Q: What is the target?

A: It is a cyclic nucleotide-binding domain-containing protein from an unclassified Candidatus Rokubacteria bacterium, possibly just one domain of it. All structures and outcomes here come from computer prediction, with no experimental check.

Q: The target sequence is: MTAGQIRDTIRAVLCKGLTLEQAEQITRVLVPVRVSAGAPLMREGDGATGLFVLLTGTVEVLKKAPDGSSRSIARVEAPSVLGEMSLVMERPHSATVQAVTDCEIQLLTKSQFQRLISGESVAAYKLIAAIAEVLAVRLTRLDQKVLELSAHREAVAPVEELQTFKQKLFTEWTF

The starting design, a 69-residue minibinder, is: GKSEKEKKDDKELEKFKKKFDKGEEISPEEFIRVLKIFRNFDPGNNPKYFKLLDKILKELLKIIFIYFF

Predicted complex (target, then binder):
Amino acid sequence: MTAGQIRDTIRAVLCKGLTLEQAEQITRVLVPVRVSAGAPLMREGDGATGLFVLLTGTVEVLKKAPDGSSRSIARVEAPSVLGEMSLVMERPHSATVQAVTDCEIQLLTKSQFQRLISGESVAAYKLIAAIAEVLAVRLTRLDQKVLELSAHREAVAPVEELQTFKQKLFTEWTF
Amino acid sequence: GKSEKEKKDDKELEKFKKKFDKGEEISPEEFIRVLKIFRNFDPGNNPKYFKLLDKILKELLKIIFIYFF
Repeated sequence: MTAGQIRDTIRAVLCKGLTLEQAEQITRVLVPVRVSAGAPLMREGDGATGLFVLLTGTVEVLKKAPDGSSRSIARVEAPSVLGEMSLVMERPHSATVQAVTDCEIQLLTKSQFQRLISGESVAAYKLIAAIAEVLAVRLTRLDQKVLELSAHREAVAPVEELQTFKQKLFTEWTF
Repeated sequence: GKSEKEKKDDKELEKFKKKFDKGEEISPEEFIRVLKIFRNFDPGNNPKYFKLLDKILKELLKIIFIYFF
């Protein structure tokens, strides 16, 4: 993809409120990454590296179940965003993300994001607002799911269903 | 000067900031409304709004932590 196509995709997928100039500021600091089918982008438990913009390809999100088995909780098709929480909190990856096809990715590293914040980049603050908005929407959906489950469910079944819902919800980038 | 939308957004942010700073309970819908303003708003070098955004994010992360742990 051309630099202009990447910038336009970043604006459309990551934060539609960015001006073209602001989207260009982010695009300039992105690291292109290619991942072959079958290889991981992120491993559950590893230290967070940054936010990934999936430009082409498909990935699968895997999480260890309590019995130790790996469970697929989502498939994510390009274009999309993964790992956004690593920009805003100090926690290990909560799931493994593995390429299903060959993938083209643009990585915003945590260090580059912090440099944008230190320079008082409006683009970086708009990205924070986008991440926060996604979190607020997730809270609305989680509240609704908890109310549904508490009204009509057995304790064991609702707990597992809620945990699965939470895991899937936090893989989704809906903007 | 500022557009009518920018003036309206600025008033909305100030109203929200007063409510939030007083410790009043904020609904997820109220957070969403204000955050949509932030992602479209160009506040210039006004550190008050950047500090508010940071506080909003930290509050949302705290609430999410309760749901997960």

Where does it sit?

A: Its second and third helices lie along a largely hydrophobic helical stretch of the target, from about Tyr125 to Asp143, with the charged Glu133 midway. The binder's tail reaches the target's Arg91, Lys166 and Phe170. Each step makes swaps in the reference, meaning the best design so far.

Q: The first step changes Arg39 to His in helix 2 and Phe50 to Gln in helix 3. What happens?

A: The modelled interaction gets much weaker. Arg39 had formed a salt bridge with the target's Glu133, and Phe50 had rested on its Tyr125. Histidine is shorter and mostly neutral, and glutamine has no ring, but the variant has no reliable placement, so any explanation is tentative.

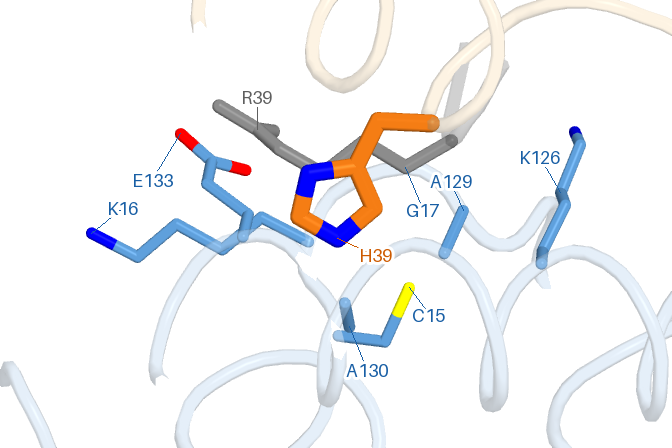
Arg39 to His near the target's Glu133 and Ala129, with the old side chain gray, the new one orange and target residues blue. Each close-up shows one of several predicted models, with close polar atoms joined by dashes; the text goes by what most predictions agree on, which may be fewer bonds.

Q: Back on the starting design, what about Leu35 to Phe and Arg39 to Gln, both in helix 2?

A: The modelled interaction strengthens, making this the reference. Phe35 keeps leucine's contacts with the target's Ala132 and Glu133 and adds Ala129 and Ala136. Small alanines plausibly leave room for a ring. Gln39 hydrogen-bonds to Glu133 and lies against the target's Cys15, Ala129 and Ala130, while the binder's Lys36 takes over the salt bridge. Either swap could account for the gain.

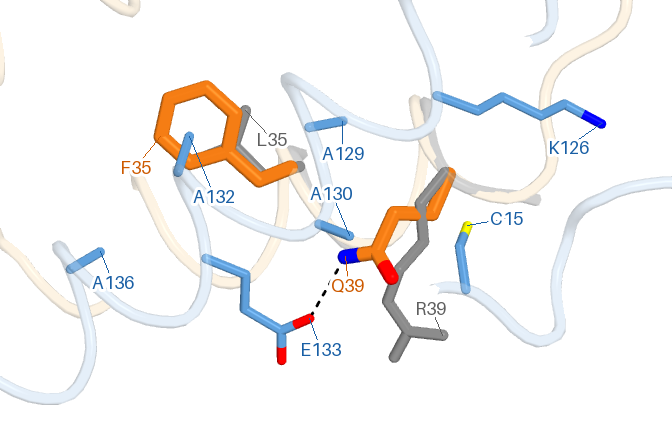
Leu35 to Phe and Arg39 to Gln, with the target's Ala129, Ala132, Glu133 and Ala136.

Q: Next come Ile32 to Val in helix 2, with Phe50 to Lys and Ile64 to Ala in helix 3.

A: These give a stronger modelled interaction and are carried forward. Val32 still meets the target's Ala136 and Val137, and Ala64 its Leu135, so smaller side chains seem sufficient there. Lys50 stays on the target's Tyr125 and trades contact with Val122 for a salt bridge to Glu120. The binder's Tyr67 loses a hydrogen bond to the target's Asp143. No swap can be credited alone.

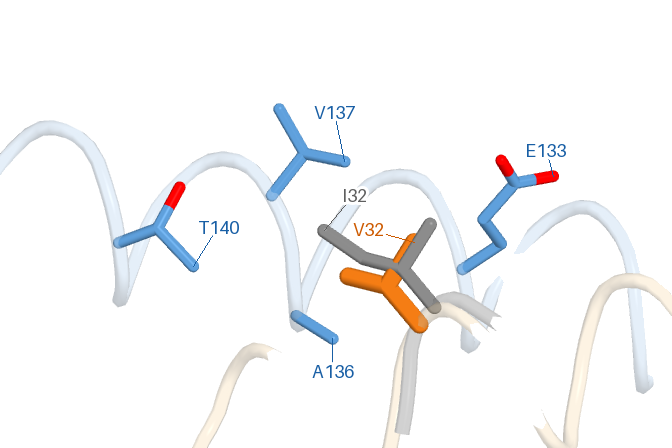
Ile32 to Val beside the target's Ala136 and Val137.

Q: How about Pro28 to Ser in helix 2 and Phe68 to Leu in helix 3?

A: The modelled interaction weakens sharply. Phe68 had nestled among the target's Leu135, Arg138, Leu139, Leu142, Lys166, Leu169 and Phe170, whereas leucine reaches only Phe170. Ser28 hydrogen-bonds to the target's Thr140 but gives up proline's packing on Leu139. Lost hydrophobic contact is the likely cost.

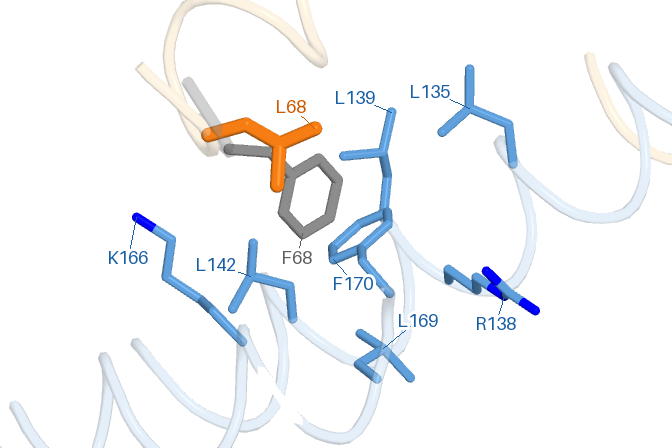
Phe68 to Leu among the target's Leu135, Leu139, Leu142 and Phe170.

Q: And Phe20 to Leu in helix 1, with Phe65 to Glu in helix 3?

A: The result is a weaker modelled interaction. Phe65 only grazed the target's Arg91, and Glu65 forms a salt bridge with it, so the contacts do not explain the decline. Position 20 has no lasting target contact in either form, though its ring may support the binder's own fold.

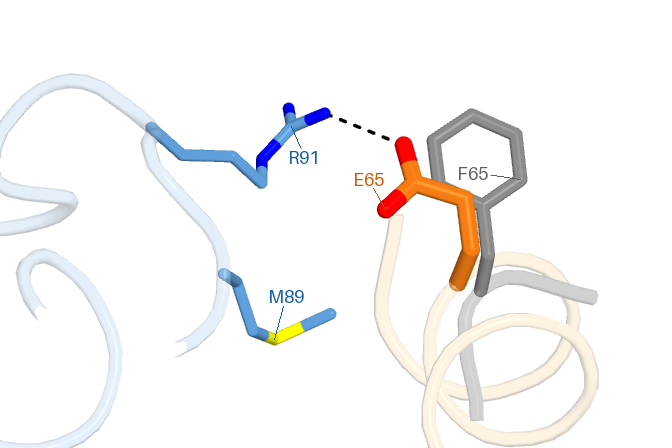
Phe65 to Glu near the target's Met89 and Arg91.

Q: What follows from Glu29 to Arg and Gln39 to Asn in helix 2, plus Leu57 to Ala in helix 3?

A: A far weaker modelled interaction, with no dependable pose. Glu29 had touched the target's Thr140, Gln39 had bonded to its Glu133, and Leu57 had brushed its Val88, Ile128 and Ala132. Asparagine may be too short for that bond, and alanine may leave a gap, but the uncertain structure cannot settle it.

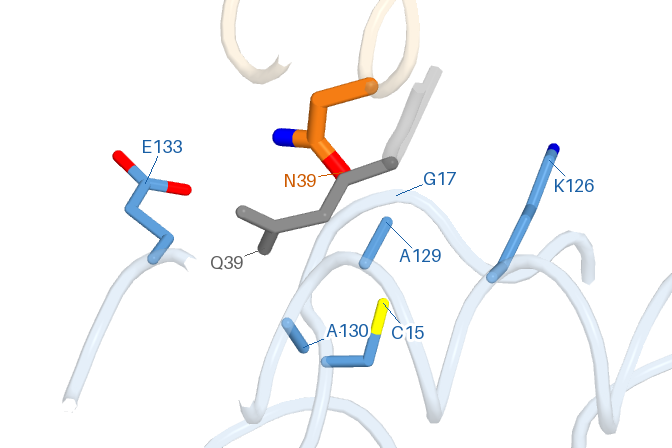
Gln39 to Asn near the target's Cys15, Ala130 and Glu133.

Q: Suppose Pro28 goes to Met, and Leu60, in helix 3, also goes to Met.

A: The modelled interaction becomes much weaker. Met60 meets the same target residues as leucine: Ala132, Leu135 and Ala136. Met28 keeps the target's Leu139 but shifts from Thr140 to Ala136, and the binder's Glu29 and Ile63 lose contacts nearby. Flexible methionines may hold this patch less precisely than rigid proline and branched leucine.

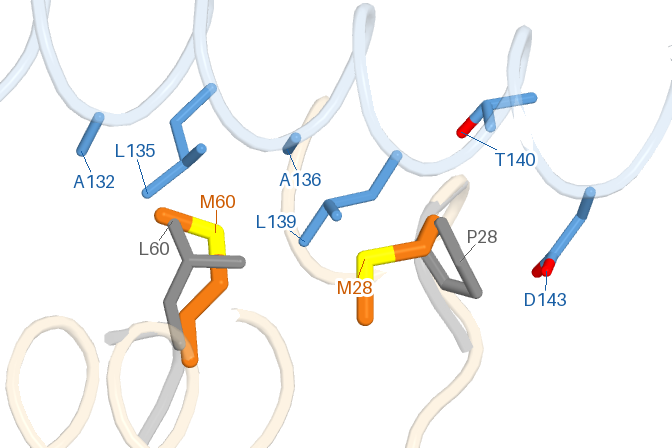
Pro28 to Met and Leu60 to Met, with the target's Leu135, Ala136, Leu139 and Thr140.

Q: In the loop between helices 2 and 3, what do Pro43 to Leu and Asn45 to Lys do?

A: They make the modelled interaction stronger, and both join the reference. Neither original residue had a persistent target contact. Leu43 now lies against the target's Tyr125, a suitable partner for a hydrophobic side chain. That is the visible gain, although Lys45, which stays clear of the target, could help indirectly.

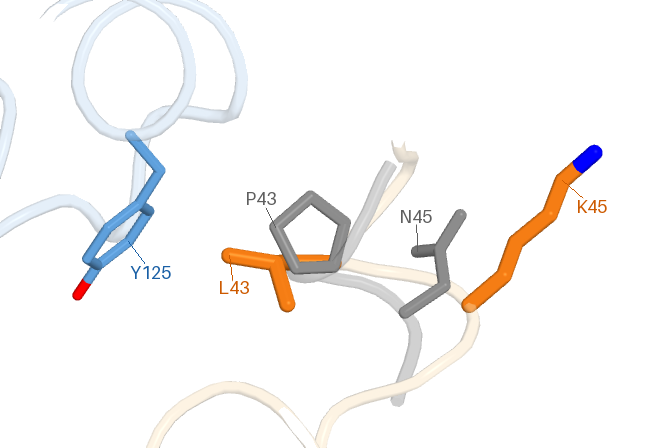
Pro43 to Leu and Asn45 to Lys, with the target's Tyr125.

Q: Then Leu43 to Phe, along with Phe69 to Ile at the binder's tip?

A: Here the modelled interaction is far weaker. Phe43 keeps the target's Tyr125 and adds Val122. Ile69, however, holds none of the contacts Phe69 made with the target's Met89, Arg91 and Phe170, and neighbouring Phe68 slips off the target's Leu135. A loosened tail seems the likelier cause.

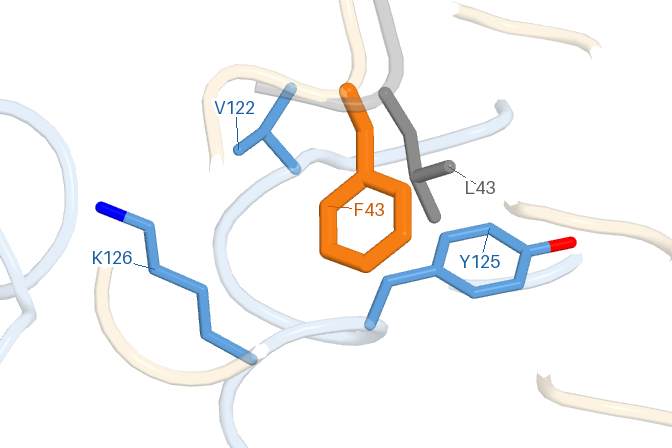
Leu43 to Phe beside the target's Val122, Tyr125 and Lys126.

Q: What of Val32 to Ile, Phe65 to Ile and Phe69 to Asp?

A: The modelled interaction weakens greatly. Ile32 has the same partners as valine, and Ile65 loses a faint touch on the target's Arg91. Asp69 forms a salt bridge with Arg91 but abandons the target's Met89 and Phe170, while the binder's Pro28 and Glu29 also lose contact. A charge pair may be a poor substitute for the ring's packing.

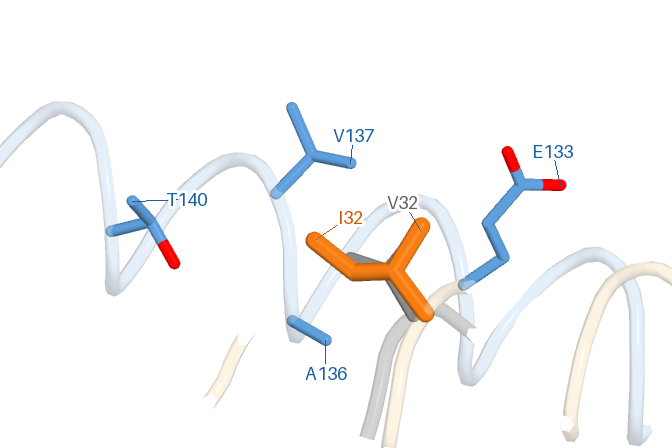
Val32 to Ile beside the target's Ala136 and Val137.

Q: How does the design fare with Tyr67 to His and Phe68 to Ser, at the end of helix 3?

A: Its modelled interaction is much weaker. His67 retains contact with the target's Leu139 and a backbone hydrogen bond with Lys166, but loses Leu142. Small, polar Ser68 only skims Lys166 and Phe170, probably leaving phenylalanine's pocket unfilled. The binder's Phe69 also leaves the target's Met89 and Phe170.

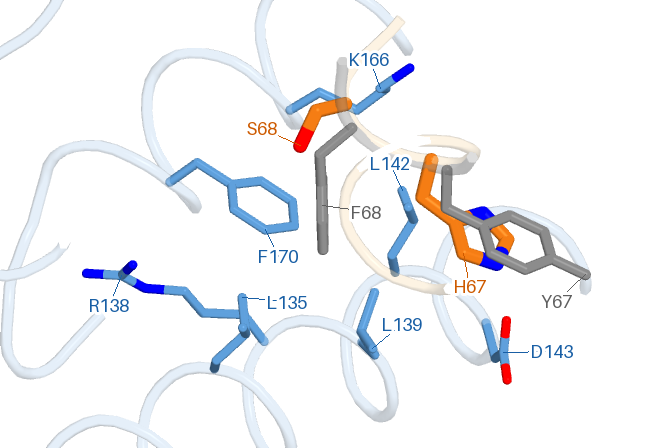
Tyr67 to His and Phe68 to Ser, with the target's Leu139, Leu142, Lys166 and Phe170.

Q: And Phe41 to Glu with Asp42 to Tyr, in the loop after helix 2?

A: The modelled interaction drops steeply, and the binder's placement is uncertain. Both original residues only brushed the target's Val122, and Phe41 also its Lys126. Such light contacts explain little, so the swaps may instead disturb the loop's shape.

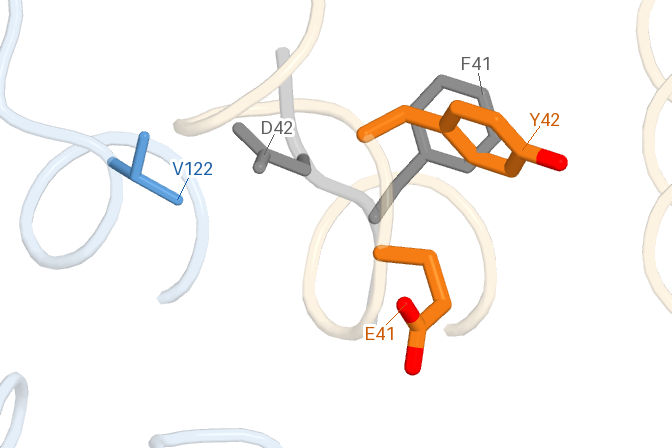
Phe41 to Glu and Asp42 to Tyr, overlaid on the reference's pose near the target's Val122.

Q: Take Phe31 to Met and Phe38 to Met in helix 2, plus Phe41 to Tyr.

A: That leaves the modelled interaction much weaker. Before and after, these positions only graze the target, at Ala136, at Lys126 and Ala129, and at Val122 and Lys126 respectively. Yet the binder's Pro28 and Phe68 lose contacts elsewhere. The phenylalanines may brace the fold that positions them.

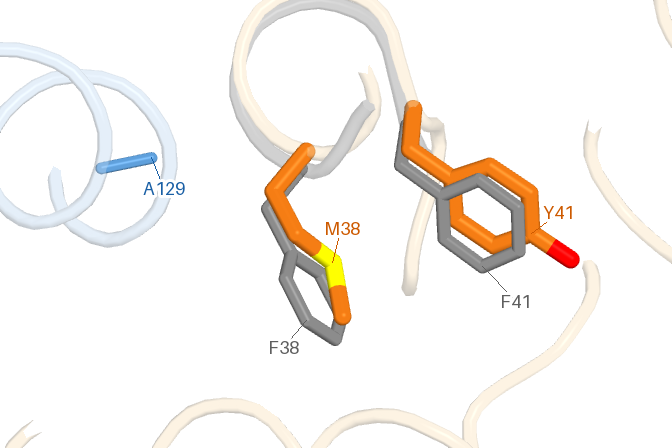
Phe38 to Met and Phe41 to Tyr, with the target's Ala129.

Q: What happens with Phe35 to Met and Leu57 to Gln?

A: The modelled interaction weakens by a wide margin. Met35 still meets the target's Ala129, Ala132 and Glu133, and Gln57 its Ile128, but the binder's Pro28 and Glu29 come away from the target. Helix 2 may have shifted, and a polar amide is probably ill suited to lying against isoleucine.

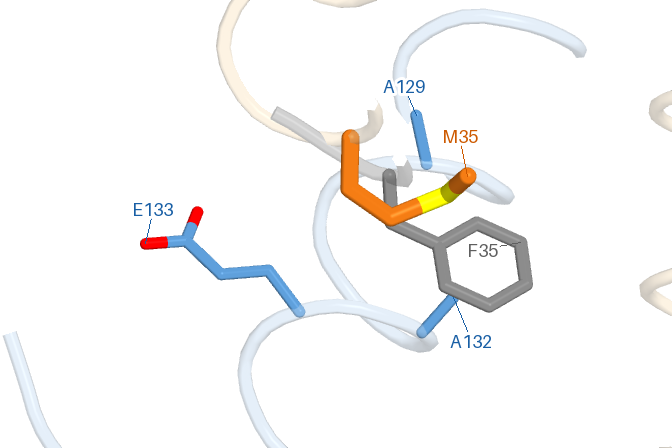
Phe35 to Met against the target's Ala129, Ala132 and Glu133.

Q: And Tyr67 to Trp together with Phe68 to Trp?

A: A much weaker modelled interaction results. Trp67 keeps tyrosine's contacts and adds the target's Val146. Trp68 retains only the target's Phe170, suggesting that it is too bulky for the pocket, and the binder's Phe69 loses the target's Met89 and Arg91.

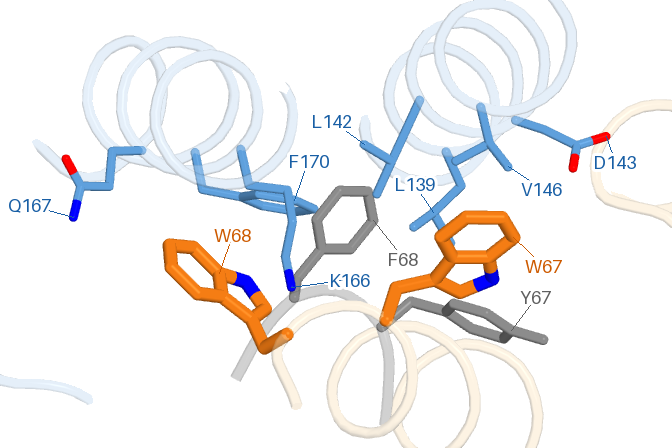
Tyr67 to Trp and Phe68 to Trp, with the target's Leu139, Leu142, Val146 and Phe170.

Q: What about Lys50 to Phe and Tyr67 to Lys?

A: The modelled interaction gets weaker. Phe50 touches the target's Tyr125, as lysine did, and also Glu120, but the binder's Leu43 moves from Tyr125 to Val122. Lys67 gains a salt bridge with the target's Asp143 and loses Leu142. The new charge pair apparently does not make up for the altered packing.

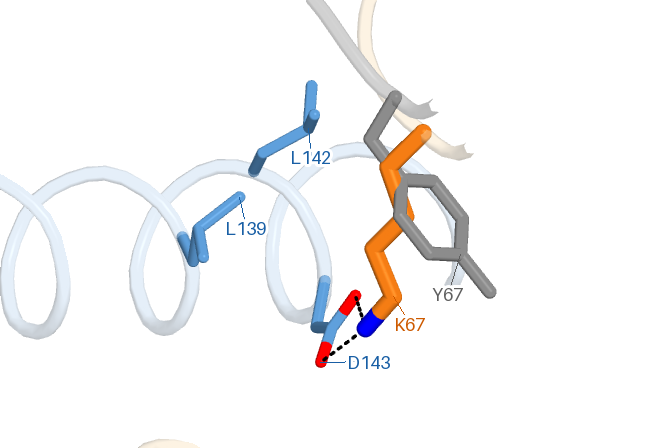
Tyr67 to Lys near the target's Leu139, Leu142 and Asp143.

Q: Which design comes out best overall?

A: The one carrying Ile32 to Val, Leu35 to Phe, Arg39 to Gln, Pro43 to Leu, Asn45 to Lys, Phe50 to Lys and Ile64 to Ala. Its modelled interaction is far stronger than the starting design's, and its interface is predicted with confidence.

Its sequence is: GKSEKEKKDDKELEKFKKKFDKGEEISPEEFVRVFKIFQNFDLGKNPKYKKLLDKILKELLKIAFIYFF

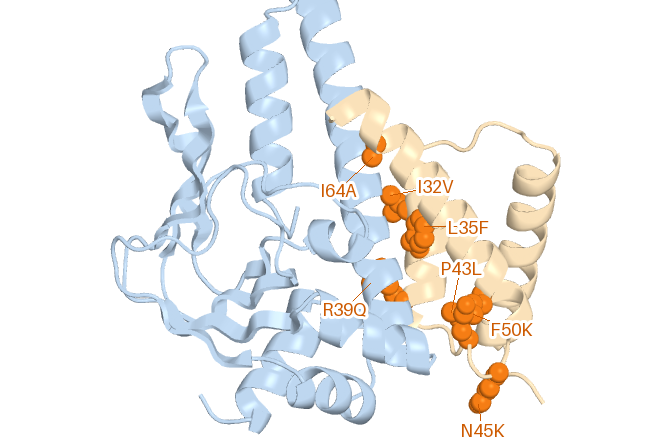
The final complex, with the target pale blue, the binder pale orange and side chains that differ from the start as orange spheres.

Q: So what does this target want from a binder?

A: The predictions favor close hydrophobic packing along the target's helix, although swaps came in groups, so each preference is an inference. On the binder, that means Pro28 against the target's Leu139 and Thr140, a compact Val32, Phe35 over the target's alanines, and leucines at 57 and 60. Alanine suffices at 64. Gln39 and Lys36 supply polar partners for the target's Glu133, while Leu43 and Lys50 cover its Tyr125.

At the tail, they favor Tyr67 on the target's Leu139 and Leu142, Phe69 on its Met89, Arg91 and Phe170, and phenylalanine at 68, where smaller and larger replacements alike lost most of the pocket. They argue against trading these rings for salt bridges, shortening Gln39, or replacing phenylalanines that scarcely reach the target but may hold the binder in shape.